# A nanobody against a bacterial relaxase

The target is a relaxase/mobilization nuclease domain-containing protein from an unclassified bacterium, and the sequence may represent just one domain.

Target sequence: MVLIKCKKCSDGFHSNYLYNALDYLHDKEKQLHLGGFGVDPYDLDKTYKQMQFVKNYFHKTQENPLIHFIISFGDEVRKYEKAKAYAVLISTVFKCRYQLIWAVHQKKRGDSLFHIHIIINSVSFVDGKLYDSSKENLSKFCDEVERITGTGCRYYFAGYYSTDDV

Starting nanobody: EVQLVESGGGLVQAGGSLRLSCAASGSISSDNMMGWYRQAPGKQRVVVASILSSGYGVYSNSVKGRFTISRDNAKNTVYLQMNSLKPEDTAVYYCWLLDIRGNEYWGQGTQVTVSS

Predicted complex (target, then binder):
Amino acid sequence: MVLIKCKKCSDGFHSNYLYNALDYLHDKEKQLHLGGFGVDPYDLDKTYKQMQFVKNYFHKTQENPLIHFIISFGDEVRKYEKAKAYAVLISTVFKCRYQLIWAVHQKKRGDSLFHIHIIINSVSFVDGKLYDSSKENLSKFCDEVERITGTGCRYYFAGYYSTDDV
Amino acid sequence: EVQLVESGGGLVQAGGSLRLSCAASGSISSDNMMGWYRQAPGKQRVVVASILSSGYGVYSNSVKGRFTISRDNAKNTVYLQMNSLKPEDTAVYYCWLLDIRGNEYWGQGTQVTVSS
Repeated sequence: MVLIKCKKCSDGFHSNYLYNALDYLHDKEKQLHLGGFGVDPYDLDKTYKQMQFVKNYFHKTQENPLIHFIISFGDEVRKYEKAKAYAVLISTVFKCRYQLIWAVHQKKRGDSLFHIHIIINSVSFVDGKLYDSSKENLSKFCDEVERITGTGCRYYFAGYYSTDDV
Repeated sequence: EVQLVESGGGLVQAGGSLRLSCAASGSISSDNMMGWYRQAPGKQRVVVASILSSGYGVYSNSVKGRFTISRDNAKNTVYLQMNSLKPEDTAVYYCWLLDIRGNEYWGQGTQVTVSS
């Protein structure tokens, strides 16, 4: 079973929430590979500036800055290369509308050897509309992940970012 | 820029085989992903198989065990060996390349028709 955790920022937006979330994906002790669409994923400061540019262009710097997806595979993915291939394919679901960065993180313990992290800019570069994390859209995302992986997929809201979570 | 040229499509009887090829030309980073998508009439374009520069391939459930993806990095060419073809495999097949910077490139498409 593939499991998608959906997190977004809710409480007292701080200018650092986006930067801190991006910095988390760059965690050198966990991170095995980075990628992205519409950003330079290997340069944290540049990624941040590229995402802020789109938010400024559409006048949405005071809105929820990001959506963070955490994808775990249980025993379905035991090789790094499979996790990387799935990270690339799964991330393409958003590429036509949202800038994003993704990371493959290695886990030493728990129910999955690898997690895929995807952070999208909440503000679409197409029209400035915020990503709608409705049940309908998250179910559609799960359907795409199921099609890509061939494994049943479920999602849930893992809560909102706070300074304690980042 | 990158250009992709597919070949090997055509008409085949159910149970038959085809081999698709796609040659990439232009400025191609060494770390990329190549693959094949297909689009049946009235449906969305969906991934069939994809392959990392390392040679590690992944497949959709509908083609696992029947299709094999491979690549020749020296030629920047990806191949799809399609065995045990079914009428539901009928679609336009598109070559796809995603480079390390996230730039995506598509071929023009090649028709595969599987008659019963």

The site centers on a helix running from target Glu81 to Lys95, with charged ends and a largely nonpolar middle. Beside it lie a strand and loop spanning His33 to Tyr42, and a second helix bearing Arg147. Both chains are numbered sequentially, without an antibody scheme.

All structures and outcomes here are computed predictions, untested by experiment. Each variant is built on, and compared with, the best design so far, called the working design.

(1) The Y56W variant's predicted grip on the target is far looser than before. Binder Tyr56, in CDR2, rests against target Glu81 and Lys82, whereas the tryptophan variant finds no reliable binding pose. The larger ring, lacking a hydroxyl, may fit this charged end of the helix poorly.

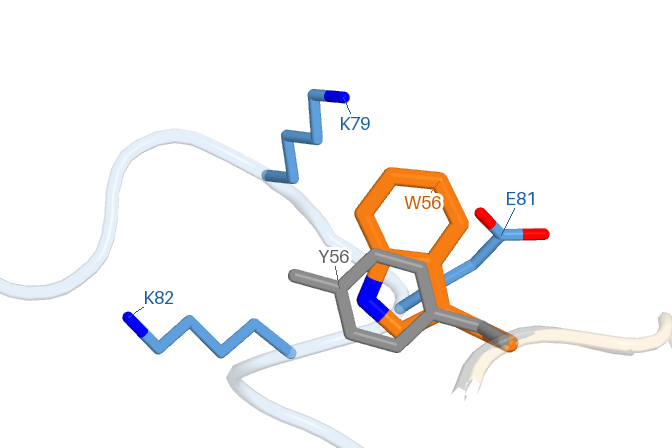
Y56W on the earlier pose near target Lys79, Glu81 and Lys82, with the old side chain gray, the new one orange and target residues blue. Each close-up shows one of several predicted models, with close polar atoms joined by dashes; the text goes by what most predictions agree on, which may be fewer bonds.

(2) For S50R, the predicted outcome is a large loss of affinity. Ser50, in the binder's CDR2, lies against target Leu89, and with arginine no convincing complex emerges. A long, charged side chain probably cannot be accommodated against this nonpolar surface.

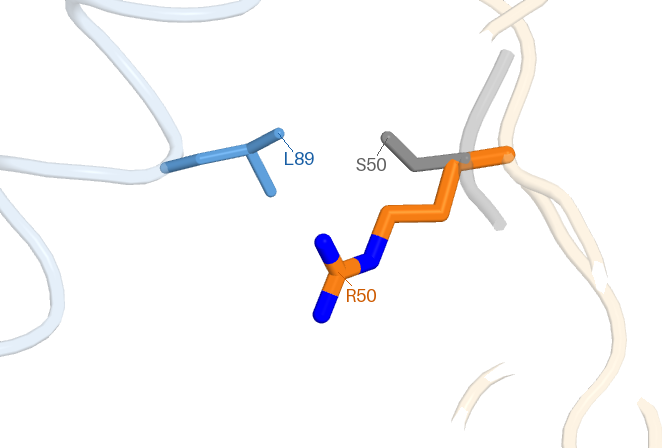
S50R beside target Leu89.

(3) Following V58L, L98V and E104Y, the target is expected to be bound about as well as before. In CDR2, Leu58 keeps target Tyr86 and trades Ala85 for Lys82. In CDR3, position 98 moves from target Phe37 to Val88, while Tyr104 gives up a salt bridge to Lys95 but lies against it and Thr92. Elsewhere, hydrogen bonds form to target His33 and Gly36, and one to Gly150 disappears. Gains and losses may cancel, and the swaps are not kept.

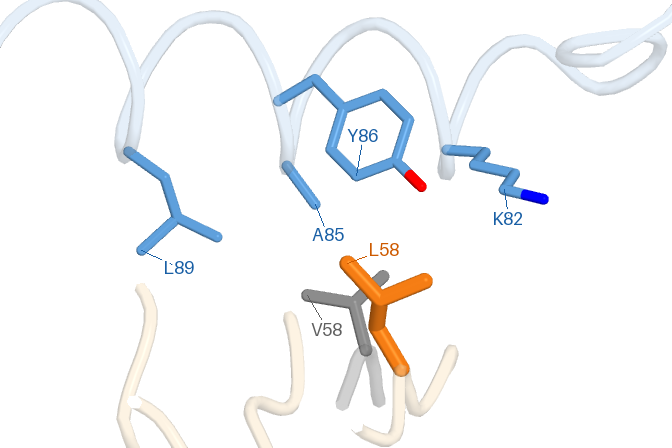
V58L with target Lys82, Ala85, Tyr86 and Leu89.

(4) With V58Y, Y59L and I100D, the modelled grip is much weaker. Binder Val58 sits on target Ala85 and Tyr86, while Tyr59 and Ile100 only graze Ile148 and Tyr42, respectively. The variant has no dependable pose. Crowding at 58 is plausible, but the three swaps cannot be judged separately.

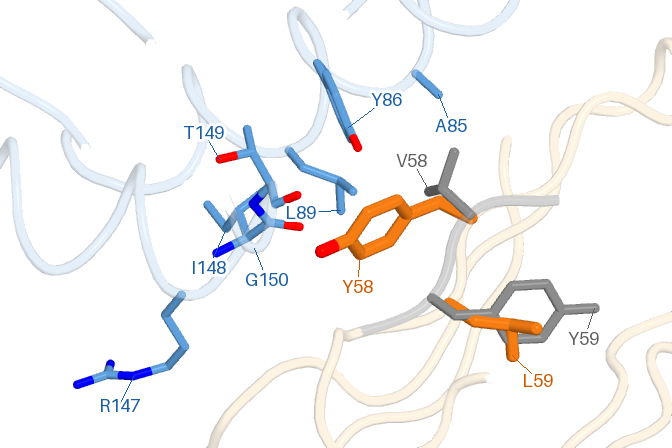
V58Y and Y59L on the earlier pose, near target Ala85, Tyr86, Leu89 and Ile148.

(5) Y56L brings a large predicted loss of affinity. The binder tyrosine's contacts with target Glu81 and Lys82 give way to an uncertain pose. Since tryptophan also fares badly, the position seems to need more than hydrophobic bulk, perhaps a flat ring with a polar tip.

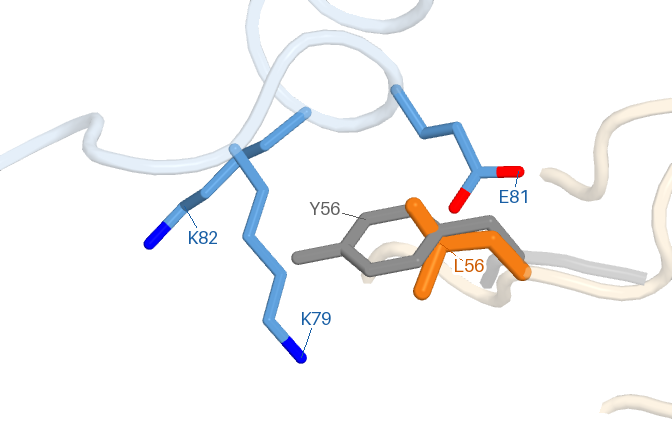
Y56L on the earlier pose beside target Lys79, Glu81 and Lys82.

(6) After M33V, R101S and E104S, binding is expected to be far worse. Met33, in the binder's CDR1, covers target Ala85, Val88 and Leu89. Binder Glu104 pairs with Lys95, and Arg101 merely brushes Gly36, Val39 and Asp40. With all three shortened, no credible pose remains. Lost reach may be responsible, though no single swap can be blamed.

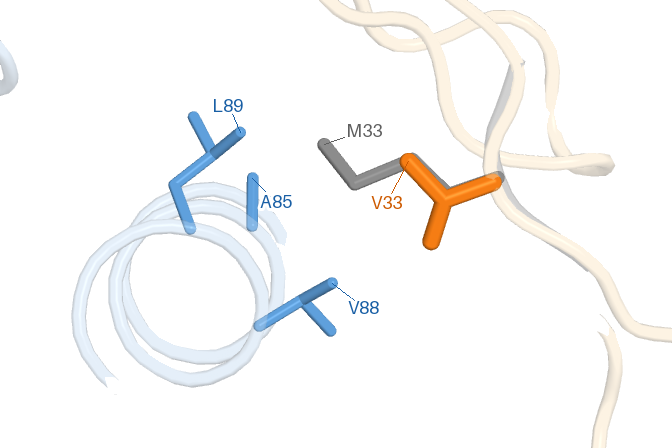
M33V on the earlier pose, facing target Ala85, Val88 and Leu89.

(7) The variant combining Y56N, V58F and W96Y has a far looser predicted hold. The original binder residues all touch the main helix: Tyr56 at target Glu81 and Lys82, Val58 at Ala85 and Tyr86, and Trp96 at Leu89. No pose can be trusted afterward. This fits the earlier sensitivity of position 56, without isolating it.

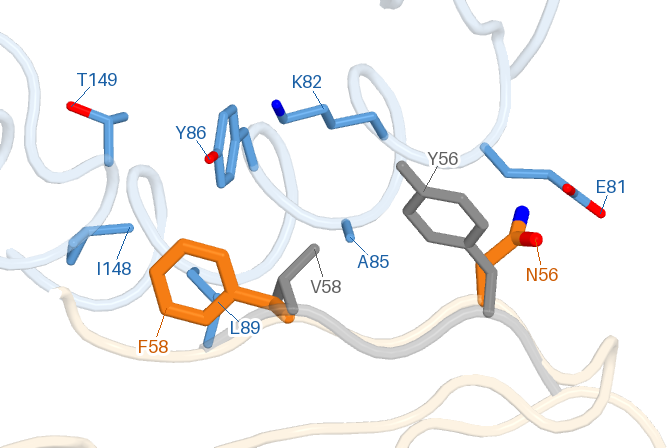
V58F and Y56N on the earlier pose, near target Glu81, Lys82, Ala85 and Tyr86.

(8) For N103G, the prediction is a gain of affinity. Neither residue at this CDR3 position makes lasting contact with the target. However, binder Ile100 now reaches target Val88 and Trp102, while framework Asn61 loses its packing against Gly150. Glycine's backbone freedom may let the loop settle more closely. The swap enters the working design.

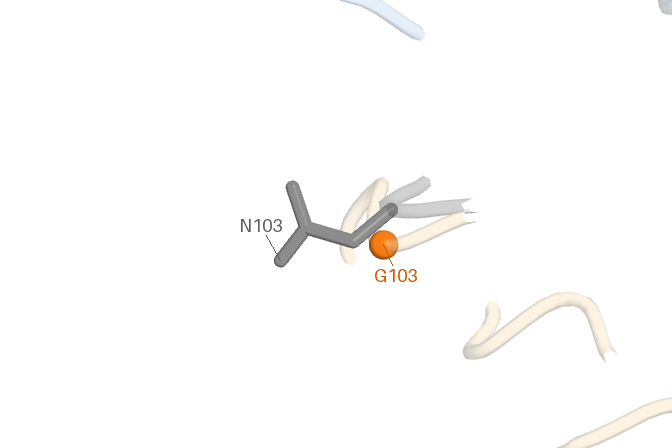
N103G, with no target residue close enough to be drawn.

(9) Following L98D, the target is expected to be bound far less well. Binder Leu98 lies against target Phe37, whereas aspartate touches Val88 and forms a salt bridge with Lys95. Binder Ile100 gains target His33, and Val58 loses Ala85. The new ion pair probably fails to repay the cost of stripping water from a carboxylate in nonpolar surroundings.

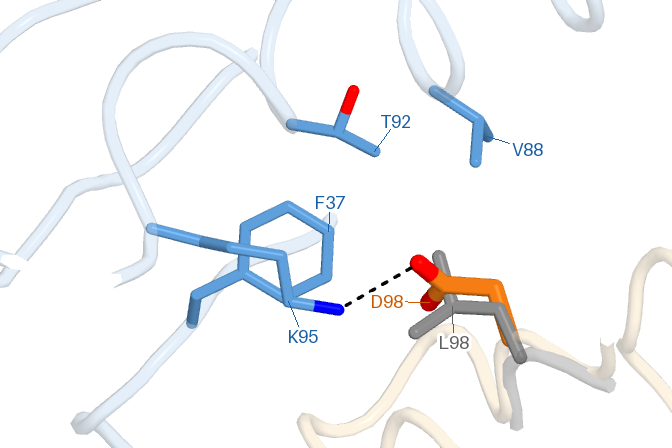
L98D among target Phe37, Val88, Thr92 and Lys95.

(10) The L52I variant's computed grip is much looser. Leu52, in the binder's CDR2, nestles among target Glu81, Lys84 and Ala85, but its isomer yields no reliable pose. Isoleucine branches nearer the backbone, so shape appears to matter here even when size and hydrophobicity are preserved.

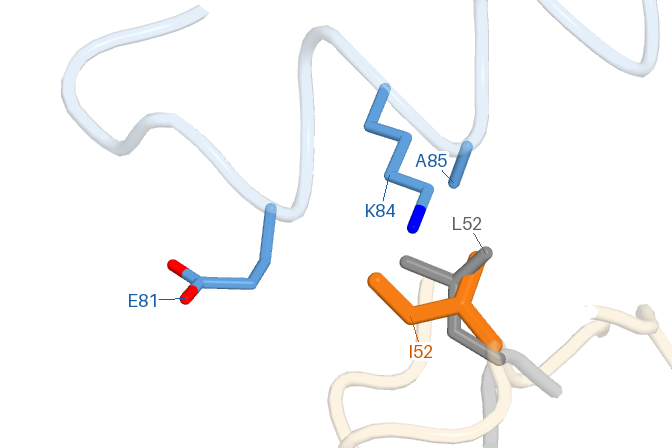
L52I beside target Glu81, Lys84 and Ala85.

(11) S50R, now alongside Gly103, gives a large predicted loss of affinity. Binder Ser50 only skims target Leu89 in this design, and arginine again leaves the pose unresolved. Serine's value may lie in taking up little room.

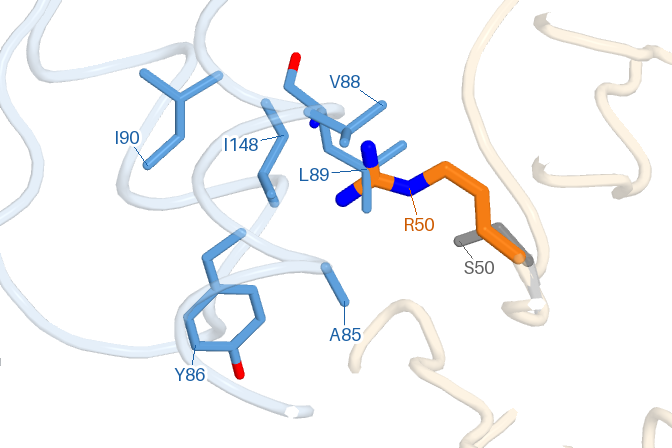
S50R on the earlier pose, near target Ala85, Tyr86, Leu89 and Ile148.

(12) Following L52Q, predicted binding is far poorer. The binder leucine's fit against target Glu81, Lys84 and Ala85 is replaced by no convincing arrangement. Although two of these neighbors are charged, leucine probably uses their hydrocarbon stems, which neither a polar amide nor a differently branched chain matches well.

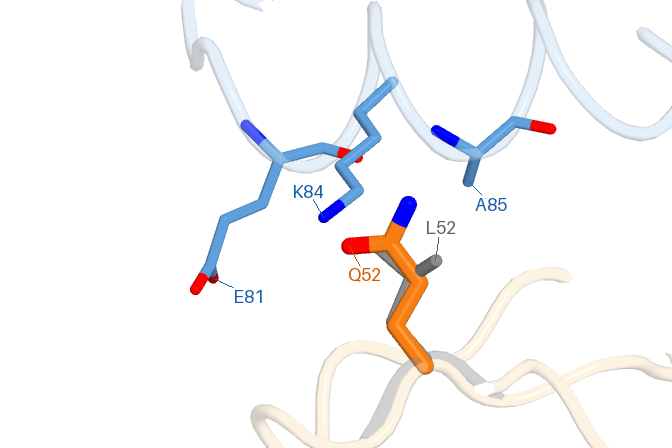
L52Q beside target Glu81, Lys84 and Ala85.

(13) The R101V variant's predicted grip is tighter than before. In the working design, CDR3 Arg101 forms a salt bridge with target Asp40 and leans on Tyr42. Valine surrenders the bridge, keeps Tyr42 and adds Pro41. A compact nonpolar group seems to suit these two rings better than a flexible, charged one. The swap is carried forward.

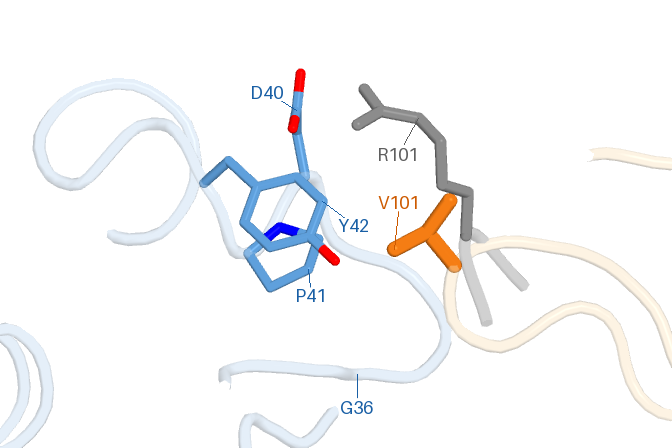
R101V near target Gly36, Asp40, Pro41 and Tyr42.

(14) For M33Q, G57P and L98A together, the predicted outcome is higher affinity. Binder Gln33 retains target Ala85 and Val88 but releases Leu89. Ala98 leaves Phe37 and scarcely reaches Val88 and Lys95. Position 57 makes no lasting contact either way, though proline may stiffen CDR2.

Elsewhere, binder Trp96 gains target Val88 and Thr92, and Ile100 shifts from Val88 to Lys84. Binder Val46 loses Arg147, and Val58 loses Ala85. The changes may give the tryptophan room against the helix, but credit belongs to the set, and all three are kept.

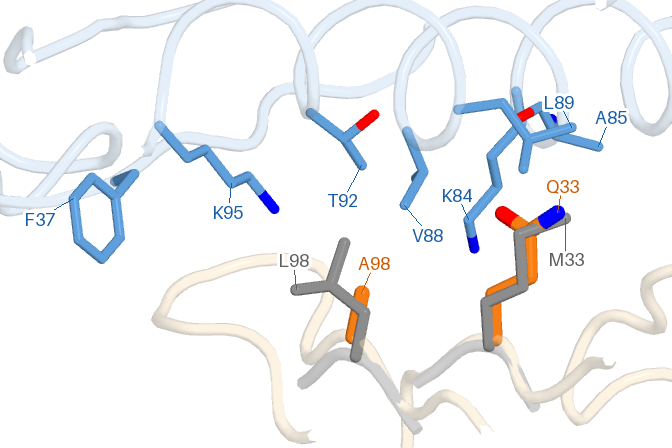
M33Q and L98A near target Phe37, Ala85, Val88, Leu89 and Lys95.

(15) After G102H, the target is expected to be bound far more weakly. Binder Gly102 shares a backbone hydrogen bond with target Gly36, whereas histidine makes no steady contact. Binder Ile100 also loses its backbone bond to Gly36 and its contact with Lys84, and Trp96 loses Thr92. Ile100 picks up target His33 and Gly35, and Val46 regains Arg147, apparently without compensating. A side chain at 102 probably disturbs the loop's close approach to the strand.

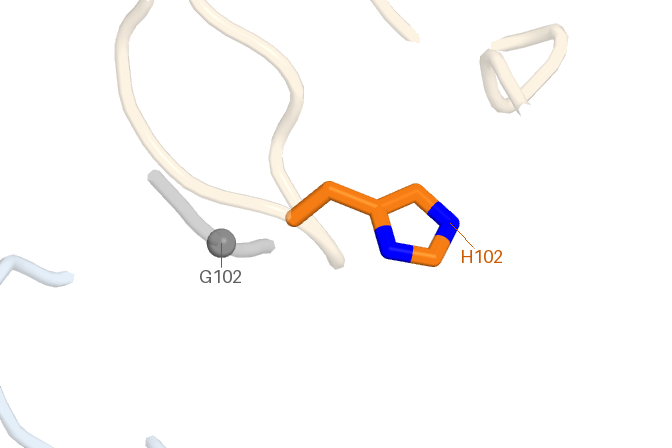
G102H with the old binder laid onto the new pose, and no target residue close enough to be drawn.

(16) With L52F, I100F and G102N, the modelled grip is far looser. The swaps alter binder Leu52 on the helix, Ile100 against target Lys84 and Trp102, and both residues that bond to Gly36. No trustworthy pose results. Positions 52 and 102 have each proved sensitive alone, so the effect of Phe100 remains unknown.

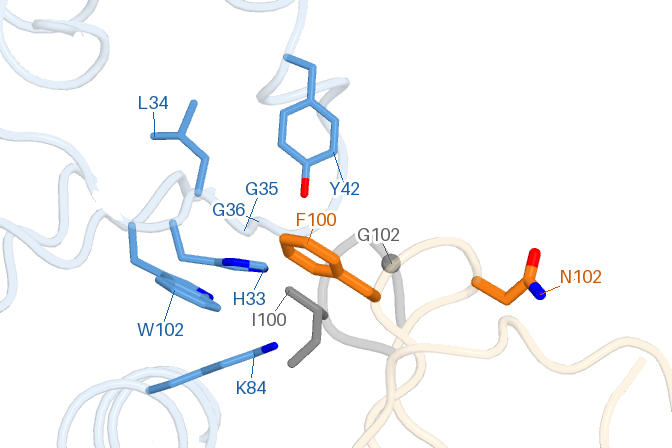
I100F and G102N on the earlier pose, near target His33, Gly36, Lys84 and Trp102.

The best design overall is variant 14, carrying M33Q, G57P, L98A, R101V and N103G. It is predicted to bind far better than the starting nanobody, with a confidently modelled interface.

Final sequence: EVQLVESGGGLVQAGGSLRLSCAASGSISSDNQMGWYRQAPGKQRVVVASILSSGYPVYSNSVKGRFTISRDNAKNTVYLQMNSLKPEDTAVYYCWLADIVGGEYWGQGTQVTVSS

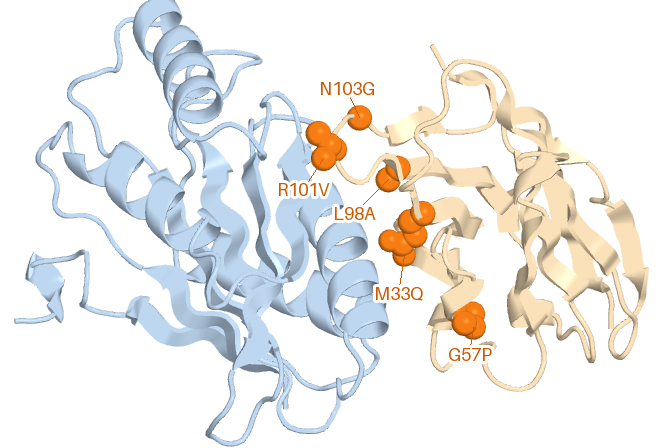
The final complex, with the target pale blue, the binder pale orange and side chains that differ from the start as orange spheres.

On the main helix, the predictions favor binder Leu52 against target Glu81, Lys84 and Ala85, and Tyr56 against Lys79, Glu81 and Lys82. They also favor a small residue at 50. Binder Trp96 covers target Val88, Leu89 and Thr92, while Gln33 and a modest aliphatic side chain at 58 complete the packing. At the margins, binder Asp31 pairs with target Lys84, and framework Gln44, Val47 and Asn61 meet Arg147, Ile148 and Gly150, although none of these four was varied.

In CDR3, the predictions favor glycines at 102 and 103, with the backbones of Ile100 and Gly102 bonded to target Gly36, and a compact nonpolar residue at 101 against Pro41 and Tyr42. They disfavor arginine at 50, aspartate at 98, replacing Gly102, and even conservative swaps at 52 and 56. On this surface, close fit appears to count for more than an extra salt bridge.